Scientist: The target is a YrbI-family 3-deoxy-D-manno-octulosonate 8-phosphate phosphatase from an unclassified Hydrogenobaculum: MNIKLFLSDIDGVLTDGKLYYTKNGEEIKAFNVLDGLGIKLLQSANIKFGVISGRHSEALINRLKELKIDIIYTGNHNKLDIYNKIKKDFALEDEEICYMGDDIVDIPILKRVGLSFAPSNAHDYVKGFCKYITKRQGGDGALREAIEHVLDLTGKLADILKSFDV

The starting design is an 84-residue minibinder: SDDDERRREIRRDILEFLYRQRDQVLRNLRKLFDSGFDPGDPDERALWQMLQAQLAEVEALIDFLENNDDDDDADFFRFLRRRN

In silico complex, binder last:
């Protein structure tokens, strides 16, 4: 298996799917630090990470850039069109791509990728299109679990750990 | 060696990420406070507690990395994996 790109939805995967606001209406975006560390491990294994979200937020984009996320598409309702654009731009085949999603709008991508993931709290119908259902929920380490599964399956986690075994 | 250099680069990149994560949590705490945080409101109290727990977790990870420079970094990666 030769995975080169991990793509993810944001809401309901990197988050618990809830919206948090101050009384002044300012959005607070809460990310799990372990998911961020998972992304760093993935990048250390030379696998790119990207996001496709129908929702746009400047705070979200700024946070993704601080993580040095390789690919960011937000505010688009047609996720399959974006997926096909990414494949063309990076010269990738479906079998080289992972996708993690939680809702019906993710199904066109989940049906196509080489390795498909959903968090444990995803819609039951969506889970039926996924090769791996995480034990963890979105926002509570589900992305981290999926990333570690990819790193295990590709043998790249063993390579990373070997470089640290003294 | 090349493995030692790669290890140092990964460790530095992770620590830099943790510093940025801490800053982000602090900015979120600042937003809640500046909005007129009311600890008597159960929804605002729950949000405050969630952000404080996030801060505590990221600070523990930073402290581990900063205070274990001489330890085997394989223990660090095993530490990260124990949350699975």
């Amino acid at each position: 298996m030769n995975i080169k790109l991990f793509l993810s939805d944001i809401d309901g995967v990197l988050t618990d799917g809830k919206l948090y606001y101050t009384k002044n209406g300012e959005e607070i975006k809460a990310f799990n630090v372990l998911d961020g560390l998972g992304i760093k491990l993935l990048q250390s294994a030379n696998i790119k990470f990207g996001v496709i979200s129908g929702r746009h937020s400047e705070a979200l984009i700024n946070r993704l850039k601080e993580l040095k996320i390789d690919i960011i598409y937000t505010g688009n309702h047609n996720k399959l069109d974006i997926y096909n654009k990414i494949k063309k731009d990076f010269a990738l085949e479906d079998e080289e791509i992972c996708y993690m999603g939680d809702d019906i709008v993710d199904i066109p991508i989940l049906k196509r990728v080489g390795l498909s993931f959903a968090p444990s709290n995803a819609h039951d119908y969506v889970k039926g299109f996924c090769k791996y259902i995480t034990k963890r929920q979105g926002g509570d380490g589900a992305l981290r679990e999926a990333i570690e599964h990819v790193l295990d399956l590709t043998g790249k986690l063993a390579d990373i750990l070997k470089s640290f075994d003294v | 060696s090349d493995d030692d250099e790669r290890r140092r680069e990964i460790r530095r990149d992770i620590l830099e990420f943790l510093y940025r994560q801490r800053d982000q949590v602090l900015r979120n705490l600042r937003k809640l406070f500046d909005s007129g945080f009311d600890p008597g409101d159960p929804d605002e109290r729950a949000l405050w507690q969630m952000l404080q727990a996030q801060l505590a977790e990221v600070e523990a990870l930073i402290d581990f990395l900063e205070n274990n420079d001489d330890d085997d970094d394989a223990d660090f990666f095993r530490f990260l994996r124990r949350r699975n």

Where do they meet?

Colleague: The binder's first helix lays Phe17 against target Val33, Gly36, Leu37, Lys40 and Leu67. Its second helix covers target Tyr20, Ile28 and Ala30, and its third meets a hydrophobic patch including target Leu37, Leu41 and Phe164. All structures and binding effects here are model predictions, and experiments might disagree.

Scientist: With that design as the template, what do the binder changes Asp3Leu/Phe17Glu/Leu18Val/Ser35Thr do?

Colleague: This mutant is a far poorer predicted binder, with no reliable placement on the target. Replacing the Phe17 ring with a carboxylate in largely hydrophobic surroundings is a plausible cause, though there are no new contacts to confirm it.

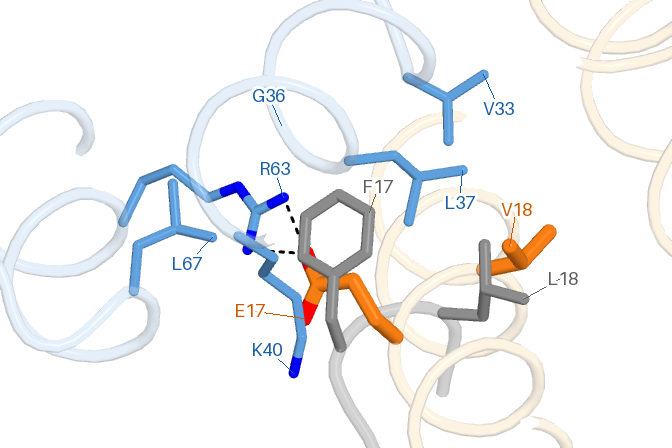
Phe17Glu and Leu18Val near target Val33, Leu37 and Leu67, with old side chains gray, new ones orange and target residues blue. The close-ups each come from a single predicted structure, whose polar contacts are dashed; only those that persist from model to model count as bonds in the text.

Scientist: What about Asp13Pro/Arg20Trp/Arg27Met/Phe77Ile?

Colleague: It underperforms in silico. The tryptophan lies against target Asn62, Arg63 and Glu66, but binder positions 13 and 27 lose their salt bridges to target Lys40 and Glu66. The isoleucine misses target Leu41 and Phe164, which the phenylalanine reaches. Proline may also strain the first helix.

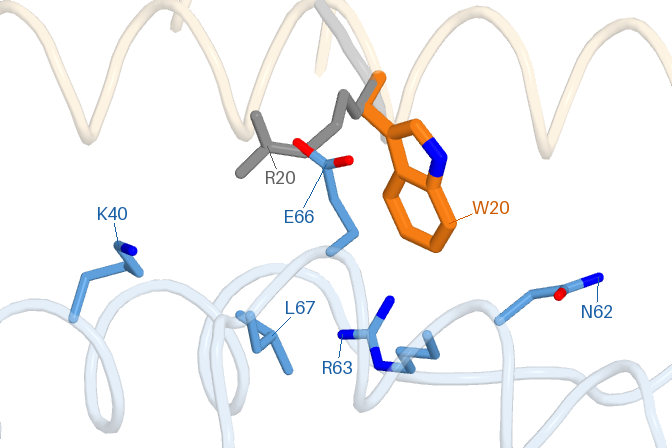
Arg20Trp beside target Asn62, Arg63 and Glu66.

Scientist: And Gln54Asp/Asn84Leu?

Colleague: The pair is predicted to be harmless, without improving on the template. Binder position 54 still only grazes target Ala30. The leucine settles against target Arg144 and Glu148, while binder Ser35 loses touch with target Asn24.

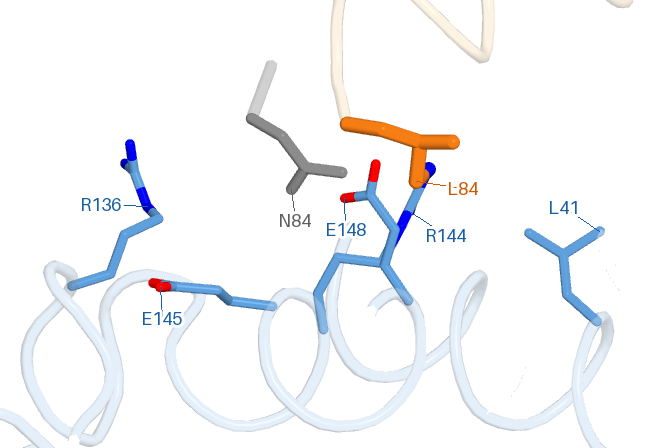
Asn84Leu near target Arg136, Arg144 and Glu148.

Scientist: How does Asp3Leu/Ala74Val/Leu80Glu/Arg83Glu fare?

Colleague: The modelled interaction gets much weaker, and no dependable bound arrangement emerges. In the template, binder Leu80 rests on target Leu37, so putting a charge there is a likely problem. The other changes could contribute, including Asp3Leu, which the first mutant also carries.

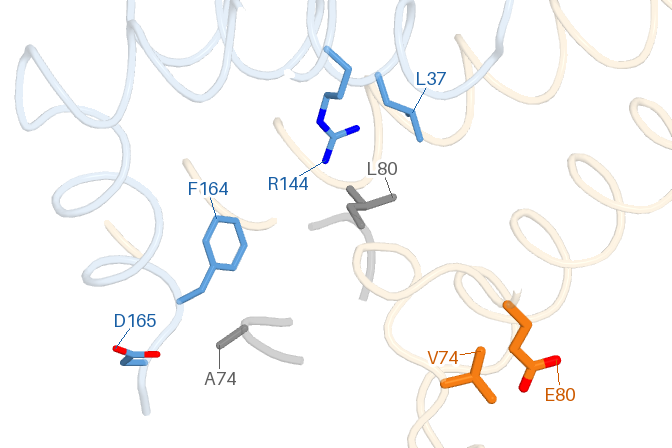
Leu80Glu and Ala74Val overlaid on the template's pose, near target Leu37, Arg144, Phe164 and Asp165.

Scientist: What happens with Ile14Val/Asn28Ser/Glu44Asp/Leu51Gln?

Colleague: That set is predicted to be harmful. The shorter serine lacks the asparagine's hydrogen bond to the backbone of target Lys29, and the glutamine only brushes target Ile28, where the leucine fits closely. Either loss could matter. Binder Asp44 keeps the salt bridge to target Lys23.

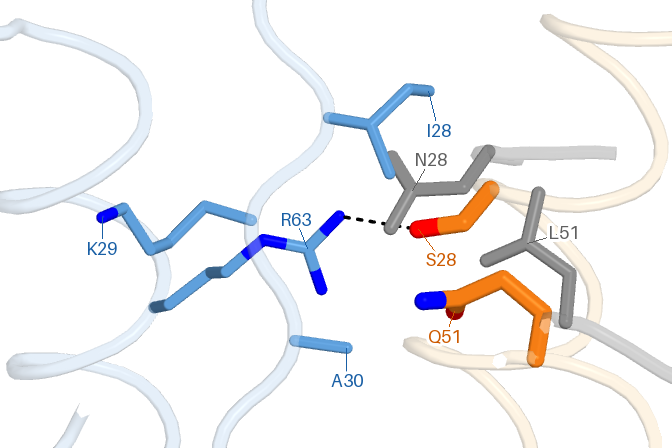
Asn28Ser and Leu51Gln beside target Ile28, Lys29 and Ala30.

Scientist: And Arg20Ala/Glu44Gln/Gln54Asp/Asp72Ser?

Colleague: Predicted binding is about the same, so the template stays. Binder position 20 gives up its hydrogen bond to the backbone of target Glu66, and position 44 touches target Lys23 without a salt bridge. Neither polar link seems essential.

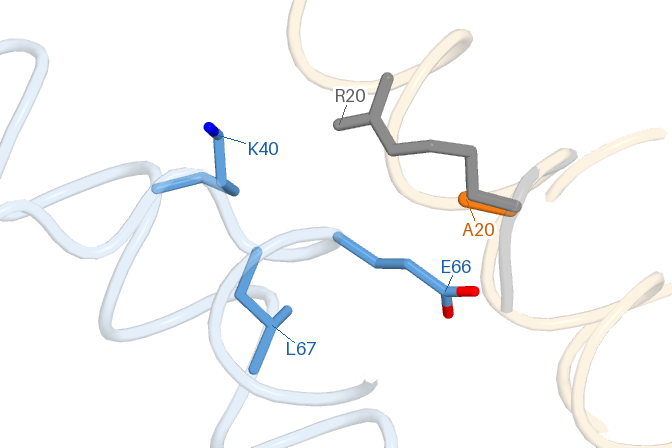
Arg20Ala near target Lys40, Glu66 and Leu67.

Scientist: What about Gln54Asp/Asp73Leu?

Colleague: It outperforms the template in silico and replaces it. Binder position 73 lies against target Phe164 either way, but leucine should suit an aromatic ring better than a carboxylate does. Binder Gln21 also gains a hydrogen bond to the backbone of target Phe31. Since Gln54Asp appears in the neutral mutants, the leucine is the likelier contributor, although it isn't tested alone.

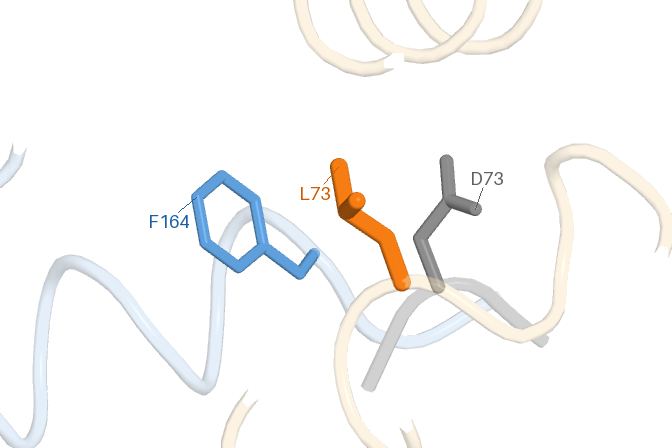
Asp73Leu beside target Phe164.

Scientist: How does Arg7Asn/Ile10Phe compare with that template?

Colleague: The modelled interaction gets stronger, and both changes carry forward. The asparagine keeps contact with target Phe164 and adds a hydrogen bond to the backbone of target Ser163. The phenylalanine spans target Lys40, Ser44 and Phe164, whereas the template's isoleucine reaches only Phe164. The larger ring may fill this surface better, but the two effects can't be separated.

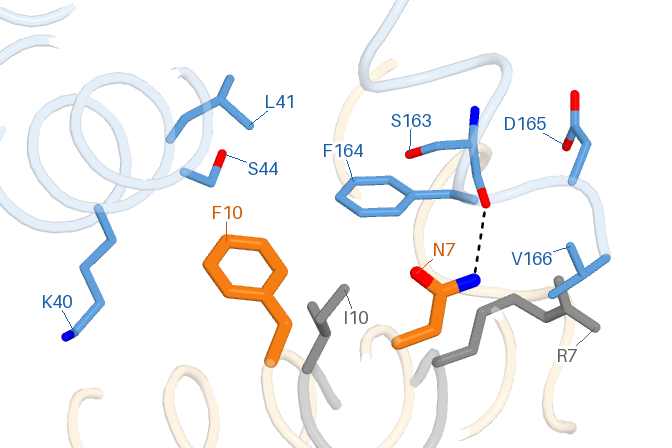
Arg7Asn and Ile10Phe near target Lys40, Ser44, Ser163 and Phe164.

Scientist: What does Asn28Met/Ser35Asp do?

Colleague: It is predicted to be very harmful. Methionine touches target Ile28 and Ala30 but cannot replace the asparagine's hydrogen bond to the Lys29 backbone. The aspartate gains hydrogen bonds to target Thr22 and Asn24, yet sits close to target Glu26, where like charges may repel.

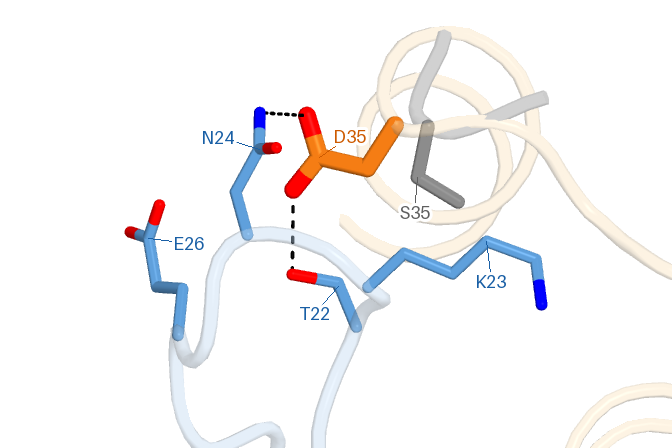
Ser35Asp among target Thr22, Lys23, Asn24 and Glu26.

Scientist: And Asn28Met/Met50Arg?

Colleague: This one underperforms badly in silico. The bond to target Lys29 disappears again, and binder position 50 trades packing against target Tyr20 for a hydrogen bond to the backbone of target Gly139. Asn28Met is the shared suspect, although each companion change could do its own damage.

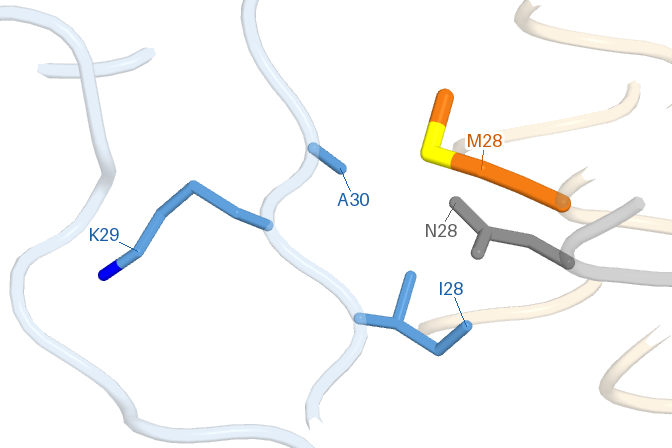
Asn28Met beside target Ile28, Lys29 and Ala30.

Scientist: What about Asp3Val/Asp13Val/Gln21Ile/Asn84Gln?

Colleague: It is a much poorer predicted binder. The valines lose position 3's contact with target Val166 and position 13's salt bridges to target Lys40 and Lys68. The isoleucine still meets target Val33, but drops the hydrogen bonds to target Arg63 and the Phe31 backbone. Removing these polar links together probably accounts for much of the decline.

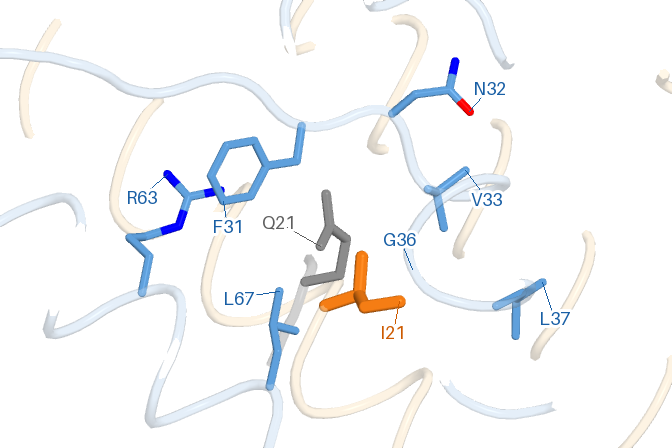
Gln21Ile near target Phe31, Val33 and Arg63.

Scientist: How does Asp3Ala/Arg20Ala/Gln24Tyr/Val58Thr fare?

Colleague: The combination is predicted to be helpful and becomes the template. Where the glutamine has no lasting partner, tyrosine lies against target Phe31 and Arg63 and hydrogen-bonds to the Lys29 backbone. The threonine makes firmer contact with target Val33, while the alanines loosen contacts with target Val166 and Glu66. Tyrosine's pairing of a ring with a hydroxyl is an attractive explanation, but it isn't isolated.

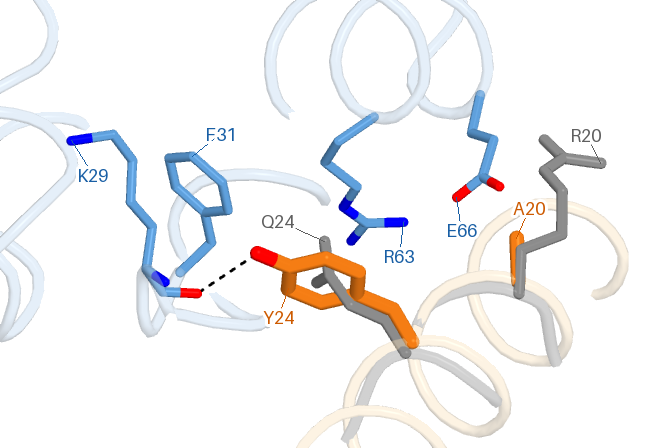
Gln24Tyr and Arg20Ala near target Lys29, Phe31, Arg63 and Glu66.

Scientist: And Leu80Met/Asn84Leu?

Colleague: The modelled interaction hardly changes, and neither is kept. Methionine retains the contacts with target Leu37 and Arg144 and adds Leu41, while the terminal leucine meets target Arg136 and Arg144. The contacts don't explain why this brings no gain.

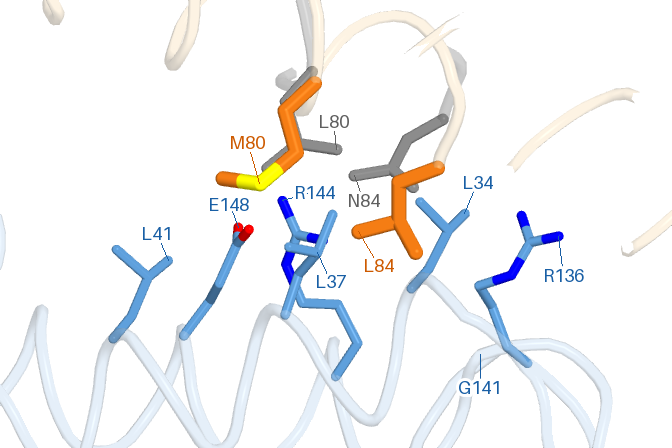
Leu80Met and Asn84Leu near target Leu37, Leu41, Arg136 and Arg144.

Scientist: What happens with Phe10Tyr/Glu16Leu/Phe77Tyr/Arg81Ala?

Colleague: It roughly ties with the template in silico and isn't adopted. Both tyrosines keep contact with target Phe164, suggesting that either aromatic serves. Binder position 16 loses a salt bridge to target Lys68, and Arg81 has only glancing contacts to give up.

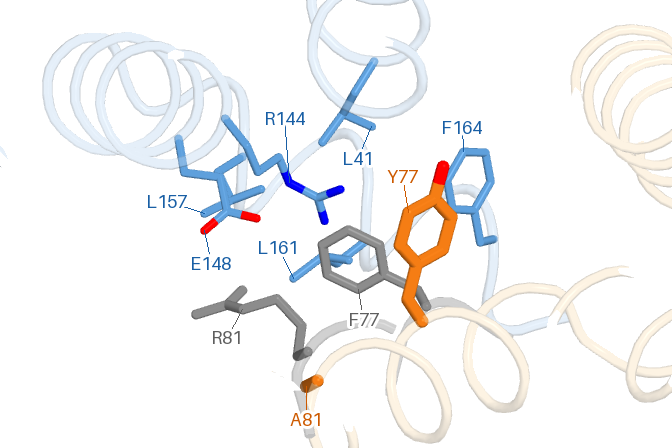
Phe77Tyr and Arg81Ala near target Leu41, Glu148, Leu157, Leu161 and Phe164.

Scientist: What about Lys31Gln/Ser35Ala?

Colleague: These are predicted to be harmless, and the template stands. The glutamine touches target Glu26 as the lysine does, and the alanine stays against target Thr22 and Lys23 while adding Asn24. The serine's hydroxyl appears dispensable.

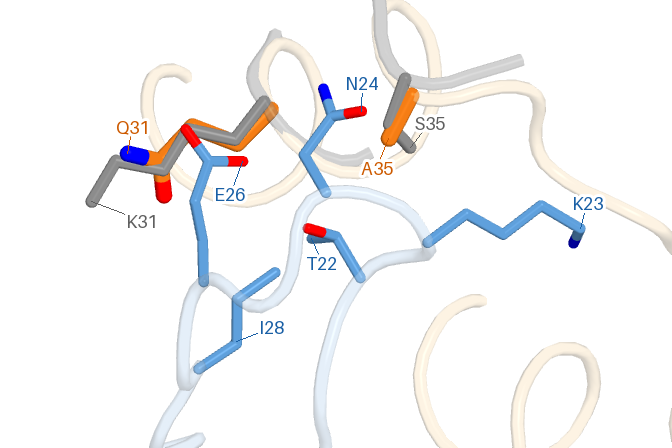
Ser35Ala and Lys31Gln beside target Thr22, Lys23, Asn24 and Glu26.

Scientist: And Asp4Glu/Gln21Asn?

Colleague: This mutant is a better predicted binder and becomes the template. The longer glutamate reaches target Val166, where the aspartate has no stable contact. The asparagine loses the bond to the backbone of target Phe31 but keeps the Val33 contact and, unlike isoleucine, the hydrogen bond to target Arg63. Binder Asp13 also regains its salt bridge to target Lys68. Either change could be responsible.

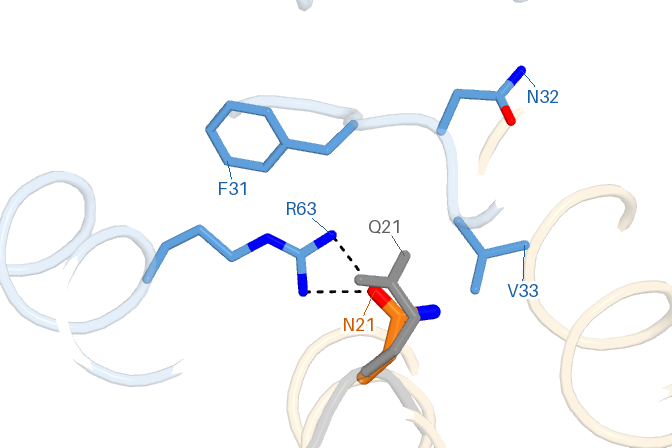
Gln21Asn near target Phe31, Asn32, Val33 and Arg63.

Scientist: Which design is best overall?

Colleague: That latest template, a far better predicted binder than the start. It carries Asp3Ala/Asp4Glu/Arg7Asn/Ile10Phe/Arg20Ala/Gln21Asn/Gln24Tyr/Gln54Asp/Val58Thr/Asp73Leu, giving this sequence: SDAEERNREFRRDILEFLYANRDYVLRNLRKLFDSGFDPGDPDERALWQMLQADLAETEALIDFLENNDDDDLADFFRFLRRRN

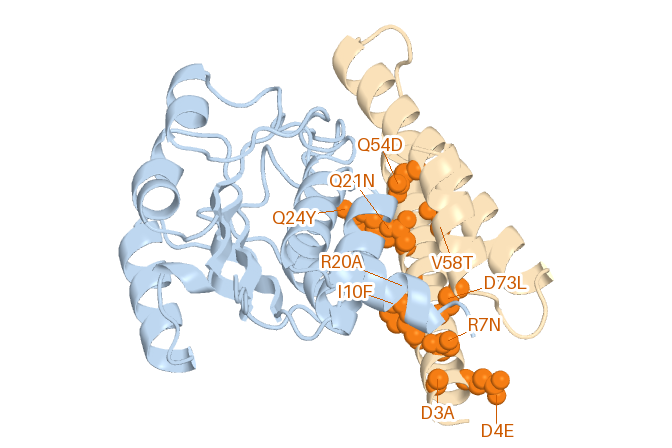
The whole final complex, with the target pale blue, the binder pale orange and side chains that differ from the start as orange spheres.

Scientist: So what does this target want from a binder?

Colleague: The changes come in groups, so preferences at single positions are inferences. The predictions favor hydrophobic cover over target Val33, Leu37, Leu41 and Phe164. On the binder, that means Phe17, aromatics at 10 and 77, leucine at 73, and leucine or methionine at 80. Binder Leu47, Met50 and Leu51 extend that cover across target Tyr20, Ile28 and Ala30.

They also favor well-placed polar groups: binder Asp13 by target Lys40 and Lys68, an amide at binder 21 facing target Arg63, and binder Asn7 and Tyr24 bonding to the target backbone. Asparagine is the safest choice at binder 28, although its own backbone bond is absent from the final model. Small, neutral side chains suffice at binder 20 and 35.

The predictions argue against acids at binder 17 and 80, or at 35 beside target Glu26, and against nonpolar replacements at binder 13, 21 and 28. Extra packing at the binder's C-terminus brings no evident predicted gain.